# A nanobody against S-ribosylhomocysteine lyase

## The target surface

The nanobody covers a patch of S-ribosylhomocysteine lyase from Leuconostoc citreum where helices meet loops. One side is largely charged, with an arginine beside several acidic residues. The other offers tryptophan, valine and tyrosine side chains.

Target sequence: MSETVVESFTLDHTKVKAPYVRVIETQSGPNGGTITNYDLRLTQPNETAIETGGLHTLEHLFAGLVRDEIDGIIDMSPFGCRTGFHVISWVNYDSETLAKVFKKVLEKIASDDITEVPAAEIESCGNYKDHSLHSAKEWAKLILAQGISSDAFERHVV

Starting nanobody sequence: EVQLVESGGRLVRTGGSLRLSCAASGLTVELLYISWFRQAPGKEREVVADIYPVDGGTWHADFVKGRFTISRDNAKNTVYLQMNSLKPEDTAVYYCARKKDYGGYSTYHWGQGTQVTVSS

All structures and binding effects here are computed estimates, which only experiments could confirm. Residues are numbered sequentially along each chain, not by an antibody scheme. Each design is made from, and compared with, the parent sequence, meaning the best one so far.

## CDR1 and its neighbouring loops

Design 1 combines L32R+Y102L, in CDR1 and CDR3. The starting nanobody has no reliable placement on the target, so no contacts can be assigned to its Leu32 and Tyr102. The pair is predicted to impair binding. The mutant cannot be placed either, leaving it unclear whether the added charge or the lost aromatic ring matters.

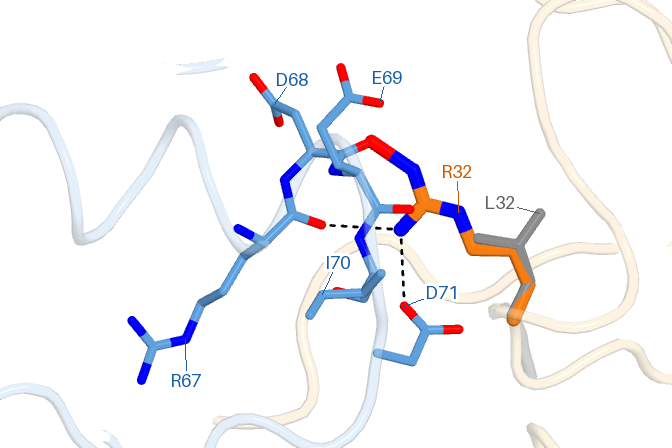
L32R with target Arg67, Asp68, Glu69, Ile70 and Asp71, showing the old side chain in gray, the new one in orange and target residues in blue. The close-ups each come from a single predicted structure, whose polar contacts are dashed; only those that persist from model to model count as bonds in the text.

Design 2 makes the single CDR1 mutation L31V, shortening a leucine whose partners are unknown. It underperforms the parent sequence in silico. Valine branches closer to the backbone and could alter the loop's shape, but there is no dependable complex against which to check this.

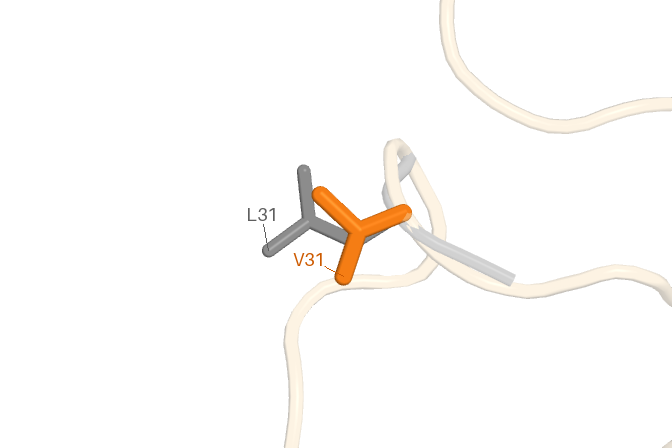
L31V, with the old binder laid onto the new pose and no target residue near enough to draw.

In design 3, L27N+L32Q+Y102Q replaces two CDR1 leucines and the CDR3 tyrosine, all without assigned contacts, with polar amides. These mutations are predicted to impair binding, and the orientation stays uncertain. Loss of hydrophobic surface is one possible cause.

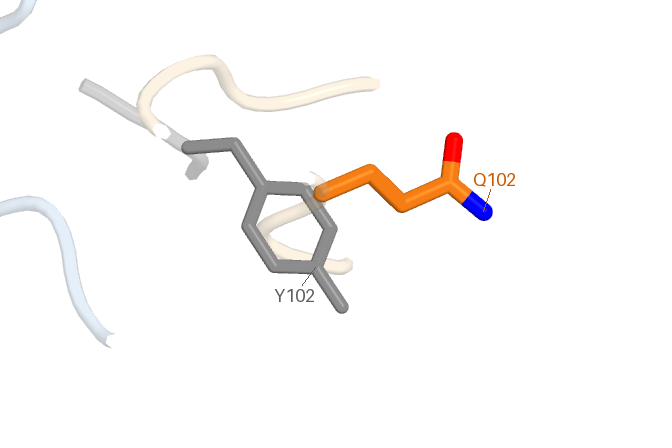
Y102Q, with the old binder superimposed on the new pose and no target residue in range.

Design 4, L27Y+L31Y+P53M, puts aromatic rings into CDR1 and a flexible methionine in place of a CDR2 proline. The old residues again have no defined partners. In silico, the design underperforms. It yields no trustworthy contacts to explain why, and added bulk cannot be separated from lost rigidity.

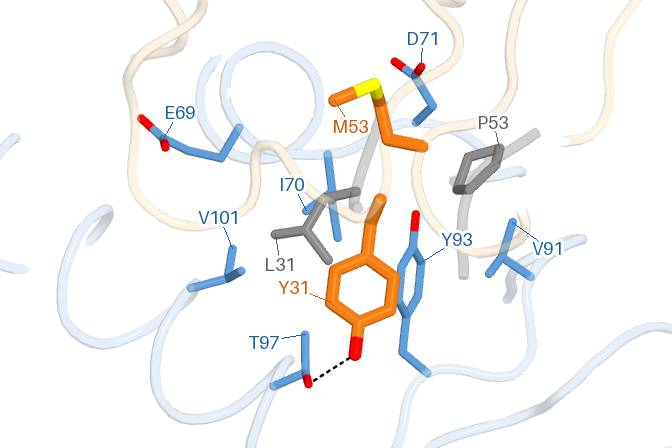
L31Y+P53M with target residues including Glu69, Ile70, Asp71, Val91 and Tyr93.

G26W+R98W+Y102Q, design 5, exchanges a CDR1 glycine and a CDR3 arginine for tryptophans and removes the ring at binder position 102. What the original residues touch is unresolved. The combination is predicted to impair binding. With the complex still undefined, no single mutation can be blamed.

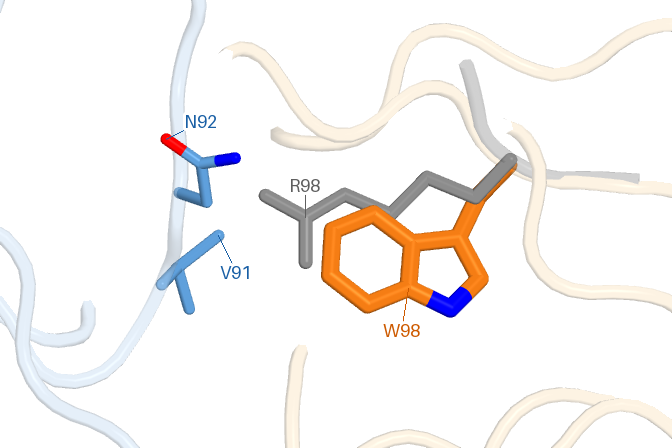
R98W with target Val91 and Asn92, the old binder laid onto the new pose.

Design 6 carries L32H+R98I+Y102Q, which makes CDR1 more polar and takes a charge and a ring from CDR3, at positions still lacking assigned contacts. It underperforms in silico, and no reliable placement emerges to supply a reason. The starting nanobody remains the parent sequence.

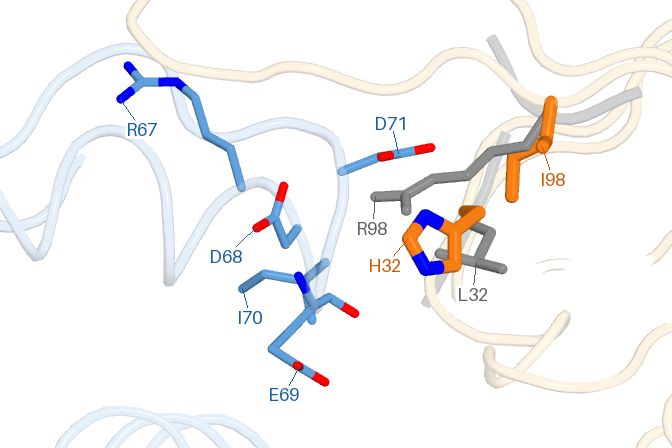
L32H+R98I with the target stretch from Arg67 to Asp71.

Design 7, L31N+D101E, swaps a CDR1 leucine for a small amide and lengthens a CDR3 acid by one carbon. Neither old residue has a known partner. The design outperforms the parent sequence in silico by a wide margin, and both mutations are carried forward.

The nanobody now has a defined position. Its Asn31 rests against target Ile70 and Tyr93, forms a backbone-to-backbone hydrogen bond with target Asp71, and makes a backbone hydrogen bond to Tyr93. Binder Glu101 has no persistent contact. This geometry suggests that position 31 helps seat CDR1 along the target loop, although the mutations arrive together and neither can take the credit alone.

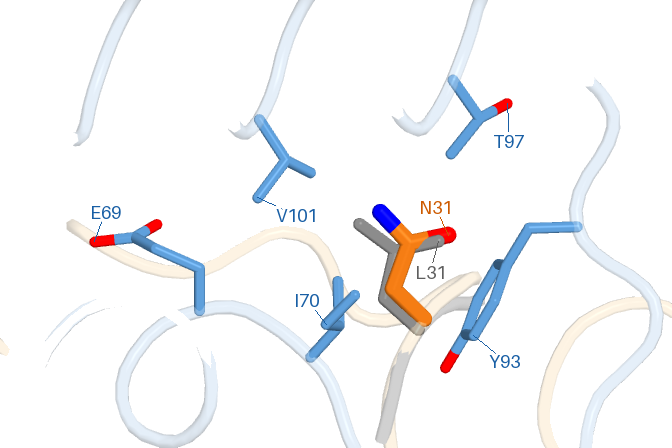
L31N with target Glu69, Ile70, Tyr93, Thr97 and Val101.

## The target loops around Asp71 and Tyr93

Design 8 removes a hydroxyl group with Y33F. In the parent sequence, Tyr33 of CDR1 lies against target Asp71 and makes a backbone hydrogen bond to it. The mutation is predicted to impair binding slightly and is not kept.

Phe33 preserves both interactions. Elsewhere, binder Pro53 gains contact with target Trp90, binder Tyr102 leaves target Arg67, and binder Glu1 comes near the like-charged target Asp68. The small penalty may come from those last shifts, since the local contacts are unchanged.

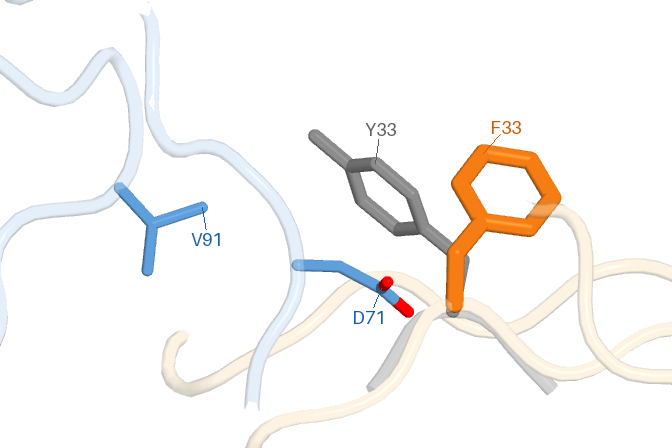
Y33F with target Asp71 and Val91.

Design 9 includes the same mutation in Y33F+I34L+V54G. Beforehand, binder Tyr33 engages target Asp71, its neighbour Ile34 makes no lasting target contact, and Val54 of CDR2 sits against target Val91 and Tyr93. This combination outperforms in silico and becomes the parent sequence.

Phe33 keeps the Asp71 interactions and also reaches target Trp90, while Leu34 stays out of steady contact. Gly54 only grazes Val91 and Tyr93, but the adjacent Pro53 now packs against Trp90 and Tyr93. Binder Tyr102 loses target Arg67. Removing the valine may let the binder's rings settle closer to the target's aromatic residues. Because Y33F alone is slightly unfavourable, the gain seems to need one or both of its companions.

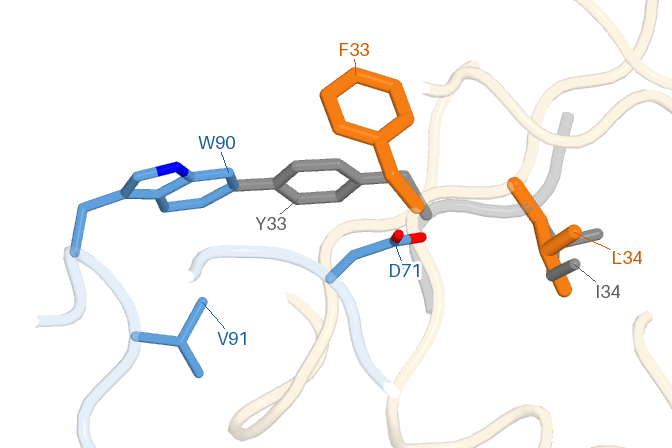
Y33F+I34L with target Asp71, Trp90 and Val91.

Design 10, N31L+K99R+E101R, restores the original leucine in CDR1 and places two arginines in CDR3. Binder Asn31 contacts target Ile70, Asp71 and Tyr93, Lys99 only brushes Asp71, and Glu101 has no regular partner. Predicted binding is about the same, so the parent sequence stays.

Leu31 reproduces the packing and backbone hydrogen bonds of asparagine, which suggests that the amide side chain is dispensable in this background. Neither arginine adds a contact. Binder Leu32 gains packing with target Ile70 and Asp71, as does binder Tyr102 with Arg67. Meanwhile, binder Gly26, Leu27 and Phe33 lose their respective contacts with target Lys104, Glu69 and Trp90. These gains and losses may cancel.

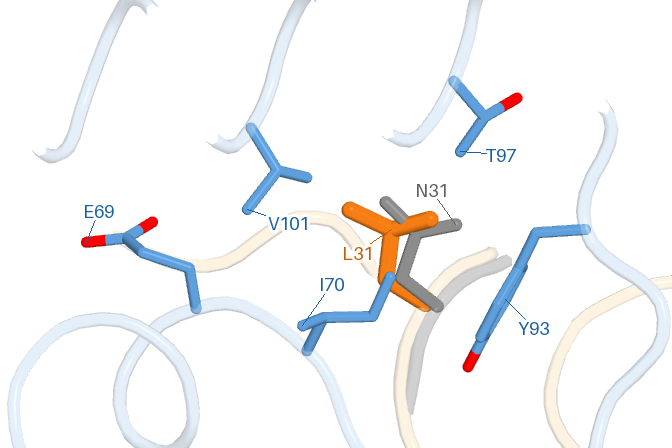
N31L with target Glu69, Ile70, Tyr93, Thr97 and Val101.

Design 11 alters all three CDRs with N31K+G54M+K99Y. Binder Asn31 is seated against target Ile70, Asp71 and Tyr93, whereas Gly54 lightly touches target Val91 and Tyr93, and Lys99 skims Asp71. The mutations are predicted to impair binding severely. The nanobody can no longer be placed with confidence. Longer side chains at positions 31 and 54 might crowd the surface around Tyr93, though the new tyrosine could also contribute.

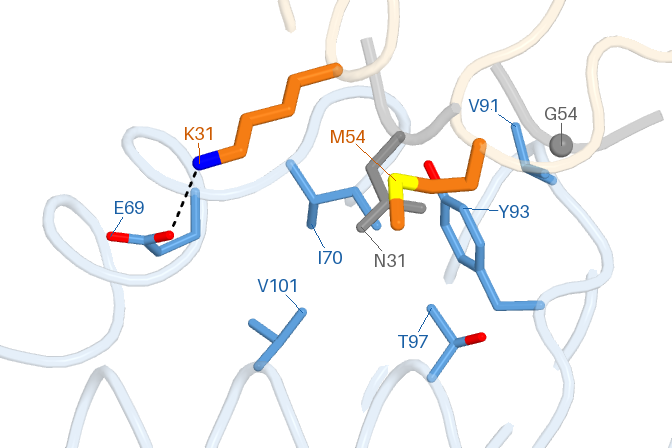
N31K+G54M with target residues including Glu69, Ile70, Val91 and Tyr93.

With E30S, design 12 removes a negative charge from a CDR1 residue that has no stable target contact. It is roughly level with the parent sequence in silico and is not adopted. Ser30 makes only glancing contact with target Tyr93, consistent with a peripheral position where neither side chain contributes much.

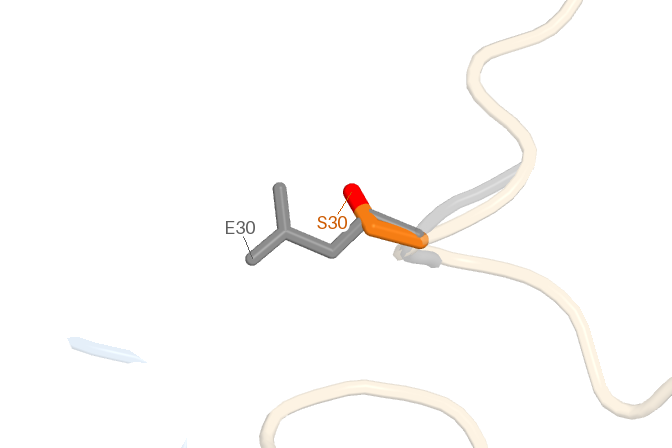
E30S, with no target residue close enough to show.

## The target helix around Arg67, Asp68 and Glu69

Design 13 changes CDR1 through L27Y+L32K+F33D. Binder Leu27 lies against target Glu69, and Leu32 just reaches Glu69 and Asp71. Binder Phe33 packs against target Asp71 and Trp90 and has a backbone hydrogen bond to Asp71. In silico, this design greatly underperforms, and its orientation becomes unreliable. F33D is a plausible cause, since it removes the ring beside Trp90 and brings an acid toward Asp71, but its effect is not isolated.

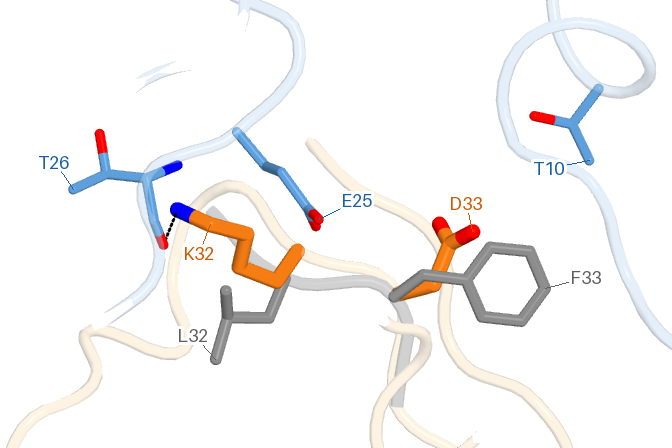
L32K+F33D with target Thr10, Glu25 and Thr26, the old binder laid onto the new pose.

Design 14 introduces T28P at a CDR1 threonine with no sustained target contact. The mutation is predicted to improve binding and joins the parent sequence.

Pro28 has no steady partner either. Elsewhere, binder Tyr102 regains its packing against target Arg67, and binder Gly26 loses its backbone hydrogen bond to target Lys104. Proline restricts backbone rotation and may hold CDR1 in a suitable shape, although the contacts alone do not establish this.

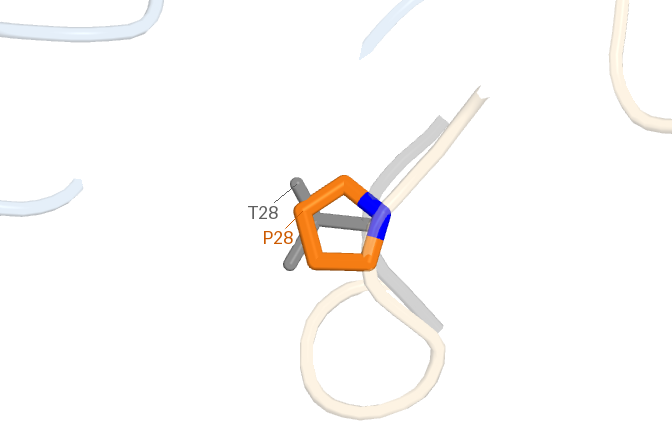
T28P, with no target residue within drawing distance.

Design 15 reverses a CDR3 charge with E101R. In the current parent sequence, Glu101 makes marginal contact with target Arg67. The design underperforms in silico and is set aside.

Arg101 finds no stable partner, binder Tyr102 loses Arg67, and binder Pro53 loses target Tyr93. Repulsion between the arginines may displace CDR3. The same mutation is part of the neutral design 10, so its cost may depend on the surrounding sequence or be offset there.

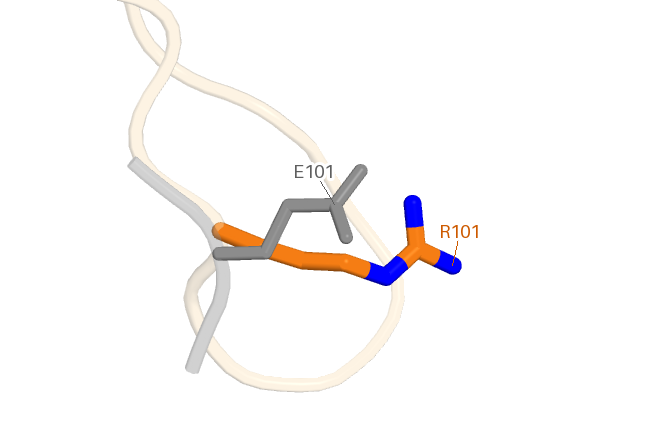
E101R, with no target residue near enough to appear.

Design 16 pairs N31M+K100E. Binder Asn31 packs against target Ile70 and has backbone hydrogen bonds with Asp71 and Tyr93, while Lys100 of CDR3 forms a salt bridge with target Asp68. Together the mutations are predicted to impair binding sharply, and no dependable complex remains. Glutamate would turn the attraction to Asp68 into repulsion, a likely explanation, although the longer methionine may also fit poorly.

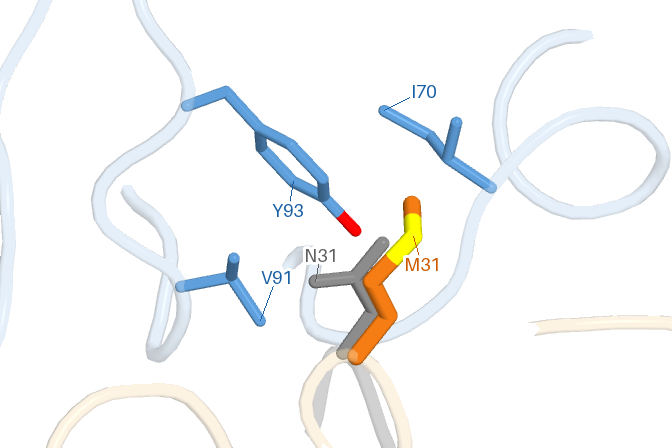
N31M with target Ile70, Val91 and Tyr93, the old binder superimposed on the new pose.

## The whole interface

The best sequence overall is design 14, which carries T28P+L31N+Y33F+I34L+V54G+D101E. It far outperforms the starting nanobody in silico, and its interface is predicted with moderate confidence.

Final nanobody sequence: EVQLVESGGRLVRTGGSLRLSCAASGLPVENLFLSWFRQAPGKEREVVADIYPGDGGTWHADFVKGRFTISRDNAKNTVYLQMNSLKPEDTAVYYCARKKEYGGYSTYHWGQGTQVTVSS

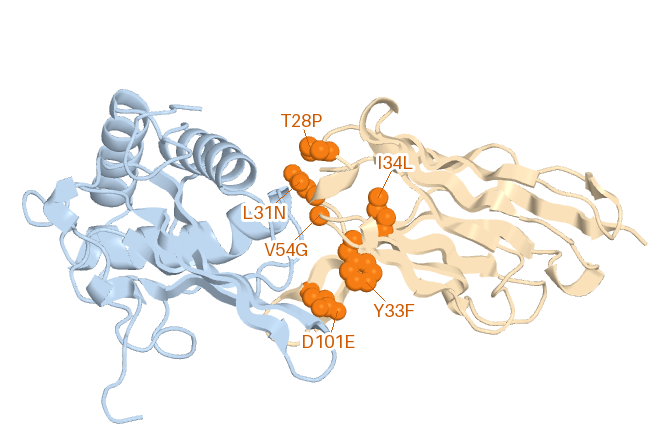
The final complex, with the target in pale blue, the binder in pale orange and the side chains that differ from the start as orange spheres.

The predictions favour a binder organized around target Asp71. Binder positions 31 and 33 make backbone hydrogen bonds to it, and binder Arg98 forms a salt bridge with it while hydrogen bonding to the backbone of target Arg67 and Asp68. At position 31, asparagine or the similarly sized leucine can fit against target Ile70. Nearby, binder Leu27 rests on target Glu69, and proline is preferred to threonine at position 28.

On the aromatic side, the models favour rings. Binder Phe33, Tyr52 and Pro53 gather around target Trp90, and Pro53 also covers Val91 and Tyr93, possibly helped by the small Gly54. On the charged side, they favour a positive residue at binder position 100 facing target Asp68, glutamate over arginine at 101, and Tyr102 lying against target Ala63 and Arg67.

The predictions argue against acids at binder positions 33 and 100, which face acidic target residues, and against long side chains at 31 and 54. These cautions come from combined mutations, so each is an inference about its position.